Reshaping a minibinder for a DUF2750 protein

The target is a DUF2750 domain-containing protein from Sphingobacteriaceae, possibly just one domain of it: MLFKKLFSKREYARIDYTTLHNYRNKEKYFVRLKPWDWLSEKEIYVASVLNDKPTMITMHFWSQEIYLNANGEITVTELFSIAEKQYLDCRMDVPKDLDLVLIDSLERLENELKIIEFMDEKTELPFELQTPMSKQIKD

The starting design is an 83-residue minibinder: MSKEELKEKYKEIISLLKEGIELIDENPDVDPKKLRFIKAKLFMLLYFLKIWAKKGMDEEKLISAYEQADDLLDEVIETIENS

Backbone model:
């Protein structure tokens, strides 16, 4: 116990979060803007509208994980803590560029895909955006 | 189109969507990646139709949804027949 206590500070090298520290939205919450559903056990799709037609959007791992966490209850900084914990729980090294990767993904979701929005305060997500579409439709 | 015609079109679209979903569920081993994608599109259309029905029926959206549902059902049938 004492032996571990003396060395525990040095087991966790801190990642330089320069991109996160300079990010204007780091303390903002973020919310889904579009309904979504599971496409498979591990993949989601987002239902949007293009030219008045319902359209499926699929995305890569971190964009999908961000969207699943886009419930208005966590900040961008808290999202980073969740992502860091995922690596540590798997006994994996946290990538040095994790903040850049996540922030690039957040910006694409907001600006390119327009399927999330940043909020100054915690926001309760409406039922139709919390729950997968298939669980909202009665057979 | 009249209100009665819009209601009939809505019922037709719902029927097509449910038929497509049932056909996919009855054929789980037929091109599962392709049919899973089509099933997701069928559920998405069903979802938007229910939203549109609550806000009032828009003729243009119903015509578009009917065409999409018909095309998706044809694709399901062709995929199963060609398996």
């Amino acid at each position: 116990m004492l032996f571990k206590k003396l060395f525990s500070k040095r087991e966790y090298a801190r990642i330089d979060y320069t991109t996160l520290h300079n990010y204007r939205n780091k303390e903002k919450y973020f919310v889904r803007l579009k309904p979504w559903d599971w496409l498979s056990e591990k993949e989601i799709y987002v239902a949007s509208v293009l030219n008045d037609k319902p359209t499926m959007i699929t995305m890569h791992f971190w964009s999908q994980e961000i969207y699943l966490n886009a419930n208005g209850e966590i900040t961008v900084t808290e999202l980073f803590s969740i992502a860091e914990k995922q690596y540590l729980d798997c006994r994996m090294d946290v990538p040095k560029d994790l903040d850049l990767v996540l922030i690039d993904s957040l910006e694409r979701l907001e600006n390119e895909l327009k399927i999330i929005e940043f909020m100054d305060e915690k926001t309760e997500l409406p039922f139709e955006l919390q729950t997968p579409m298939s669980k909202q439709i009665k057979d | 189109m009249s209100k009665e015609e819009l209601k009939e079109k809505y019922k037709e679209i719902i029927s097509l969507l449910k038929e497509g979903i049932e056909l996919i569920d009855e054929n789980p081993d037929v091109d599962p990646k392709k049919l899973r994608f089509i099933k997701a599109k069928l559920f998405m259309l069903l979802y938007f139709l229910k939203i549109w029905a609550k806000k009032g029926m828009d003729e243009e959206k119903l015509i578009s949804a009917y065409e999409q549902a018909d095309d998706l059902l044809d694709e399901v049938i062709e995929t199963i027949e060609n398996s």

The site centers on the target's strand residues Y45, A47, S48, V49, P54, T55 and M56, with P35 and L39 in loops and M133 in a helix. The binder meets this largely nonpolar surface with its second helix. Everything said here about structures and binding comes from computed predictions, with nothing measured. Each trial is compared with the working design, the best one up to that point.

What happens with F to R at binder position 37?

Result: The mutation is expected to help, and it is kept. F37, on the second helix, lies against target L39 and M56, whereas the arginine reaches only L39. Binder Q68 also picks up target K53. An aromatic ring seems unnecessary here, though the contacts do not explain the gain.

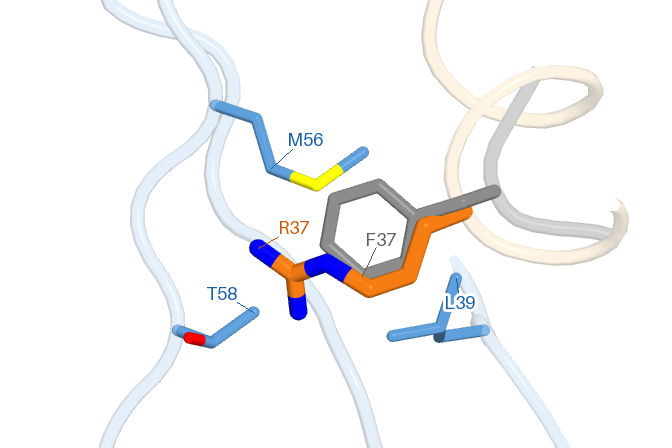
F to R at binder position 37 near target L39, M56 and T58, with the old side chain gray, the new one orange and target residues blue. Dashes in these pictures mark polar contacts in a single prediction; the text follows the consensus of the predictions, so the two can differ.

How does A to L at position 40 fare?

Result: Computed binding goes down sharply. Binder A40 rests against target Y45, and with leucine there the model cannot place the binder reliably. The likely reason is that the helix runs too close to the tyrosine to fit a larger side chain.

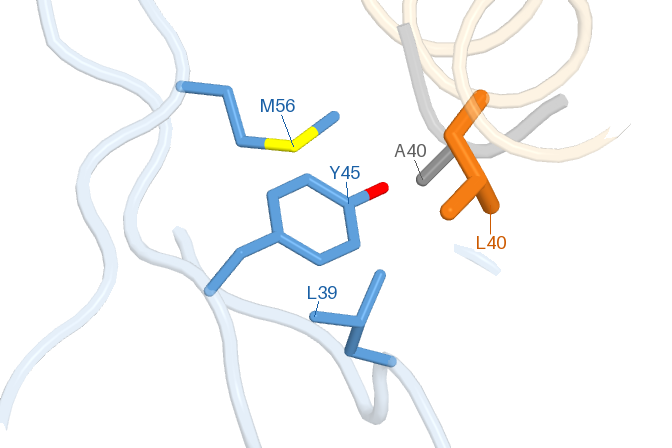
A to L at binder position 40, with target L39, Y45 and M56.

What about M to T at position 44?

Result: This is predicted to be advantageous and joins the working design. Binder M44 spreads across target Y45, A47, P54, T55 and M56, while the shorter threonine keeps A47, P54 and T55. Binder A40 now reaches target M56, and binder F48 reaches target S48. Meanwhile binder R37 loses target L39, and binder Y47 loses target Q136 and I137. A compact side chain may let the helix settle more snugly onto the strands.

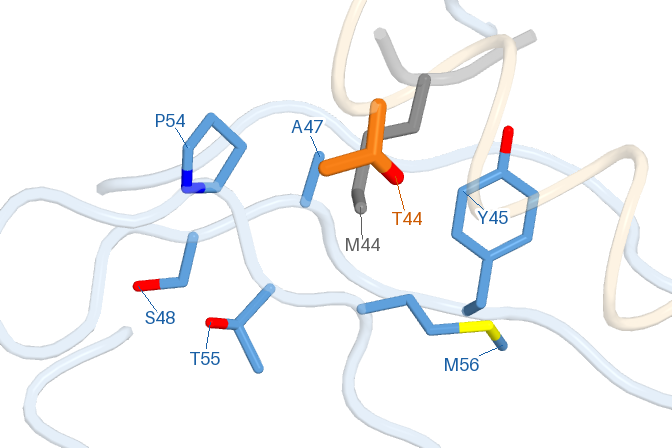
M to T at binder position 44, with target Y45, A47, P54, T55 and M56.

What does F to Y at position 48 do?

Result: By the model, the binder is more likely to bind, so the tyrosine stays. It preserves the ring's contacts with target A47, S48, V49 and P54 and adds a hydrogen bond to the backbone of A47. Binder R37 also regains target L39. The added hydroxyl probably accounts for the gain, supplying a polar anchor at no cost in packing.

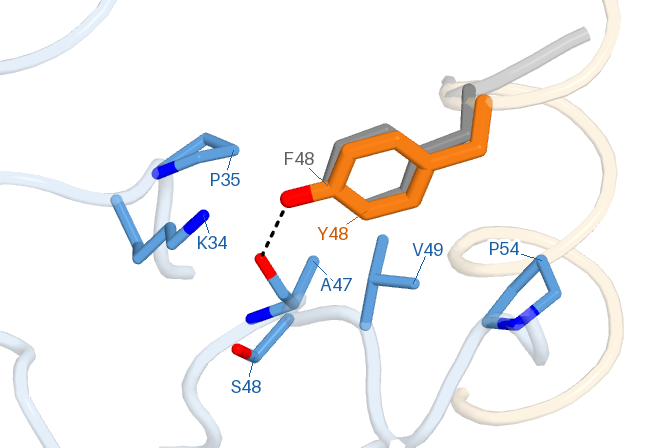
F to Y at binder position 48, with target A47, S48, V49 and P54.

How do A to S at position 40, Y to L at position 48 and K to L at position 61 work together?

Result: The set is predicted to be very damaging, and no dependable complex emerges. Serine brings a polar group to where binder A40 meets target Y45 and M56. Leucine at 48 has neither ring nor hydroxyl. On the third helix, leucine at 61 removes a positive charge beside target D52. Any of these could contribute.

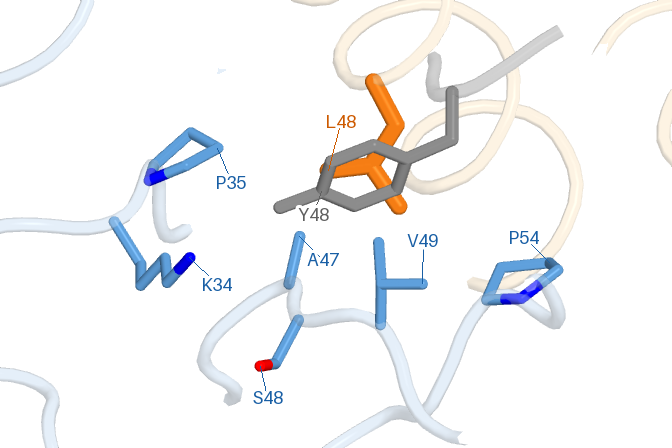
Y to L at binder position 48, with target A47, S48, V49 and P54.

What follows from Y to K at position 48?

Result: It is expected to hurt badly, and the binder's placement becomes uncertain. Lysine is long but flexible and charged, so it is probably a poor substitute for a flat ring against target A47, V49 and P54.

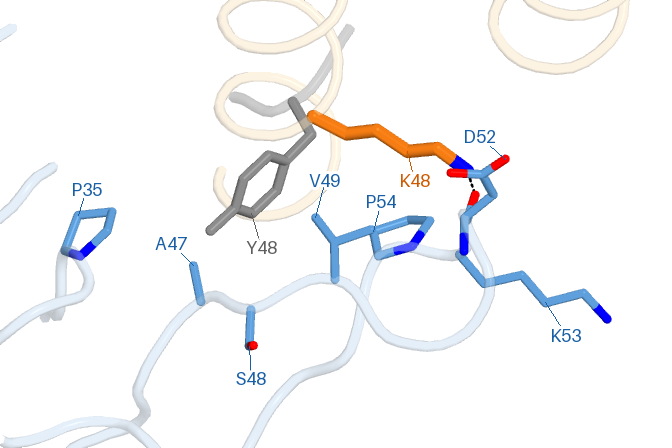
Y to K at binder position 48, with target A47, V49, K53 and P54.

What is the effect of K to A at position 41?

Result: The mutation is predicted to be tolerated, with no clear gain, so the lysine remains. Binder K41 leans on target M56, which alanine only grazes, and binder A40 loses M56 as well. These contacts appear to contribute little.

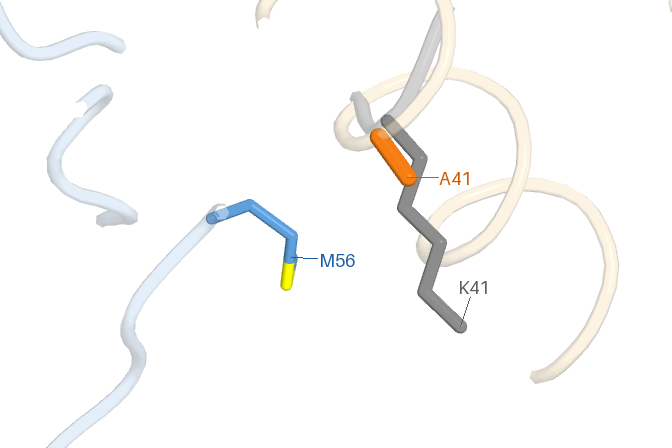
K to A at binder position 41, with target M56.

What comes of R to T at position 36, R to I at position 37 and Y to L at position 48?

Result: Computed binding falls steeply. Binder T36 still meets target L39, but I37 leaves it and only brushes M56. Binder L48 touches target V49, K53 and P54, giving up A47, S48 and the hydrogen bond.

Other contacts shift too. Binder F43 gains target M133 and S134, binder Y47 trades target M133 for A47, and binder K41 and T44 lose target M56 and T55, respectively. Losing the tyrosine is a plausible cause, but this trial does not isolate it.

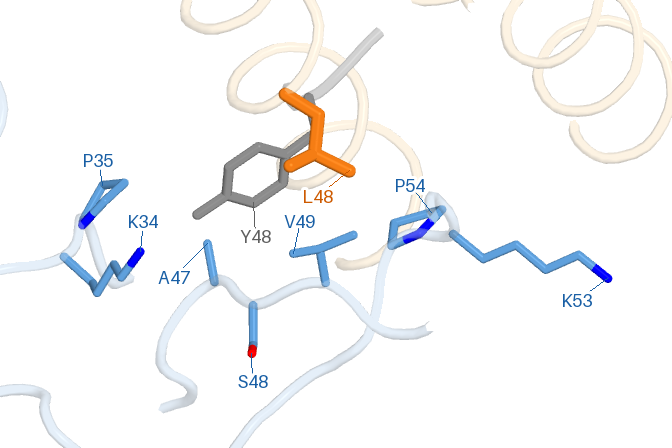
Y to L at binder position 48, with target A47, S48, V49, K53 and P54.

How does the interface respond to L to E at position 45?

Result: Computed binding hardly moves, and the working design keeps its leucine. Glutamate touches target P54 as leucine does, although binder A40 loses target M56. Perhaps its methylene groups supply the contact while the charge faces water.

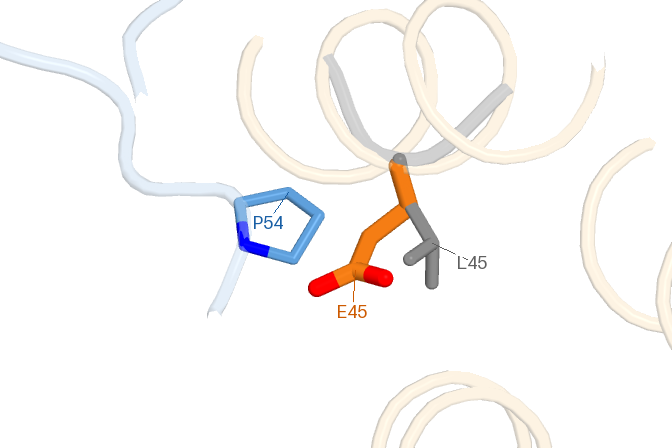
L to E at binder position 45, with target P54.

What about Y to Q at position 48?

Result: The model finds this variant far less likely to bind. Glutamine retains only target P54, losing A47, S48, V49 and the backbone hydrogen bond, while binder F43 picks up target S134. Being able to form hydrogen bonds seems insufficient without the reach and broad face of a ring.

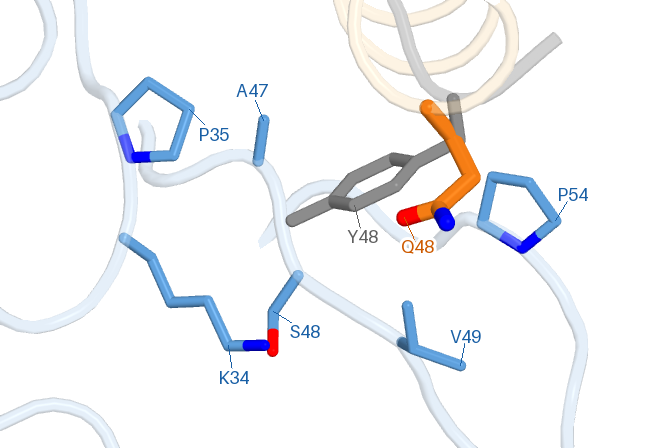
Y to Q at binder position 48, with target A47, S48, V49 and P54.

What happens with A to P at position 40?

Result: Proline is predicted to be highly damaging. It keeps the contacts with target Y45 and M56 and even adds L39, although binder R37 loses L39. The trouble may lie in the backbone, since proline lacks the amide hydrogen a helix needs and tends to bend it.

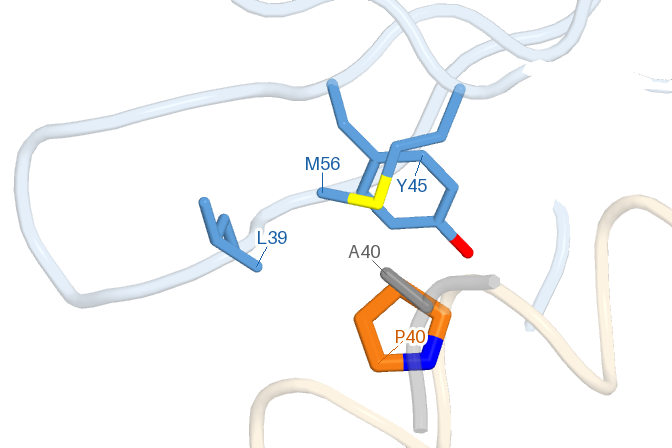
A to P at binder position 40, with target L39, Y45 and M56.

How do R to F at position 36, L to V at position 45 and Y to E at position 48 fare?

Result: Together they are expected to hurt severely, and the model settles on no trustworthy arrangement. The replaced residues contact target L39, P54 and the A47 to V49 stretch. A negative charge in place of the binder's Y48 ring is a natural suspect, though the other two mutations may share the cost.

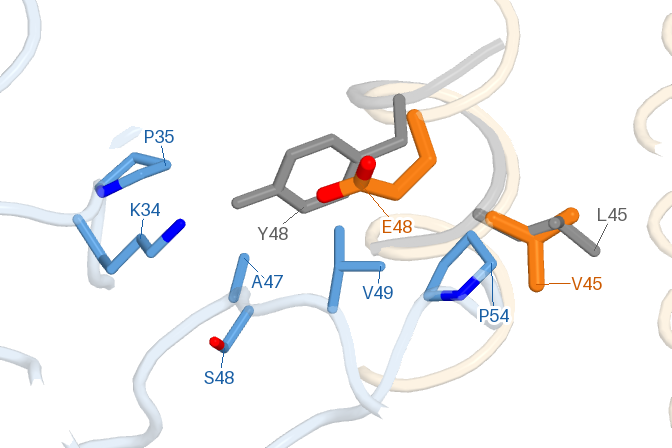
Y to E at binder position 48 and L to V at position 45, laid onto the earlier design's pose, with target A47, S48, V49 and P54.

What does A to M at position 40 do?

Result: Computed binding drops a long way, again without a reliable placement. Methionine is more flexible than leucine but similar in bulk, which supports the idea that there is little room against target Y45.

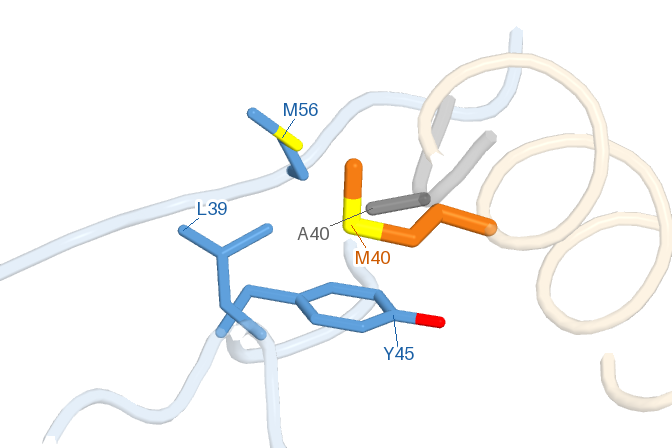
A to M at binder position 40, with target L39, Y45 and M56.

What comes of I to V at position 24, F to L at position 43 and L to R at position 46?

Result: The combination is predicted to be advantageous, and all three are carried forward. Binder positions 24, on the first helix, and 46, on the second, have no consistent target contact before or after. Position 43 only skims target Y45 with either side chain, and binder R37 loses target L39. The contacts do not explain the improvement, and no single mutation can take the credit.

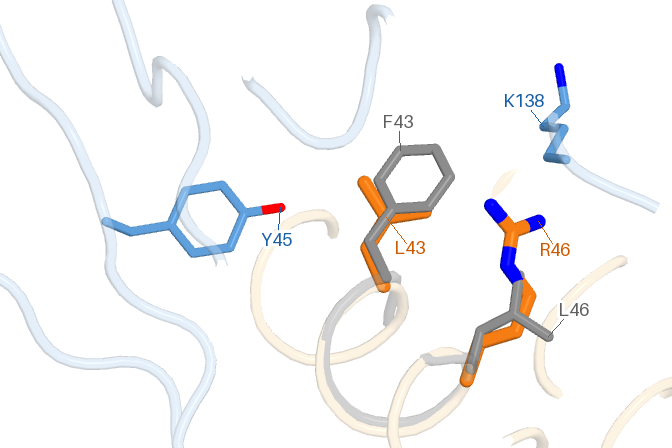
F to L at binder position 43 and L to R at position 46, with target Y45 and K138.

What is the effect of R to A at position 36?

Result: Alanine is predicted to be tolerated but brings no clear benefit, so arginine stays. Binder R36 lies along target L39 and hydrogen bonds to its backbone. Alanine loses that bond and scarcely reaches L39, while binder R37 regains contact with it. Either the bond matters little or the neighbor compensates.

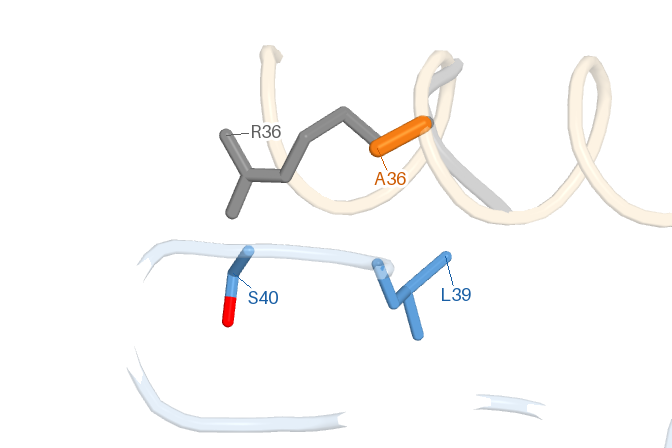
R to A at binder position 36, with target L39 and S40.

How do A to G at position 40, L to Y at position 43 and Y to F at position 48 work together?

Result: This variant is less likely to bind, by the model, and is set aside. Binder G40 has only glancing contact with target L39, Y45 and M56, and Y43 skims target Y45 much as leucine does. Binder F48 keeps the ring contacts but loses the hydrogen bond, while binder R36 adds target S40. The missing hydroxyl and glycine's weak preference for helices could both contribute.

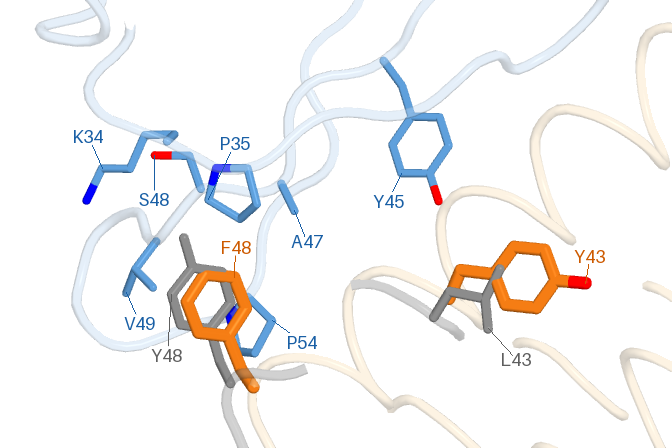
Y to F at binder position 48 and L to Y at position 43, with target Y45, A47, S48, V49 and P54.

The best design overall is predicted to bind far better than the start, with a confidently modelled interface. It carries V24, R37, L43, T44, R46 and Y48: MSKEELKEKYKEIISLLKEGIELVDENPDVDPKKLRRIKAKLLTLRYYLKIWAKKGMDEEKLISAYEQADDLLDEVIETIENS

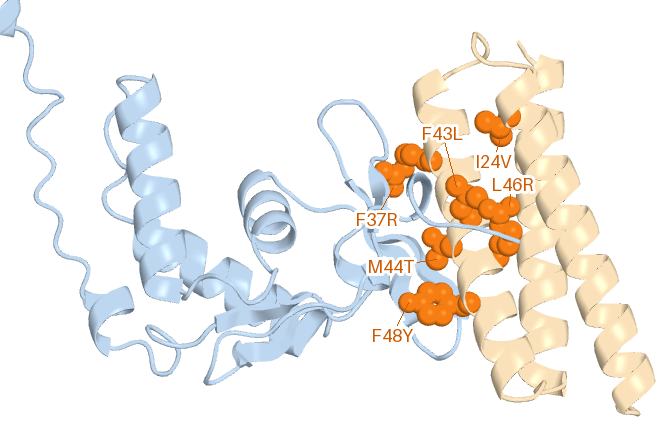
The final complex, with the target pale blue, the binder pale orange and side chains that differ from the start as orange spheres.

The predictions favor a helix held close to the target's strands by binder positions 40, 44 and 48. Position 40 suits alanine against target Y45, position 44 suits a compact threonine over target A47, P54, T55 and M56, and position 48 suits a tyrosine that covers target A47, S48, V49 and P54 and hydrogen bonds to the A47 backbone.

Around them, binder Y47 meets target P35 and M133, binder W52 meets target P54, and binder K61 meets target D52, though none is tested alone. Binder positions 36, 41 and 45 appear more forgiving, and arginine is favored over phenylalanine at 37. What the predictions most clearly disfavor is a bulky side chain or proline at position 40, and a flexible polar or charged side chain in place of the ring at position 48.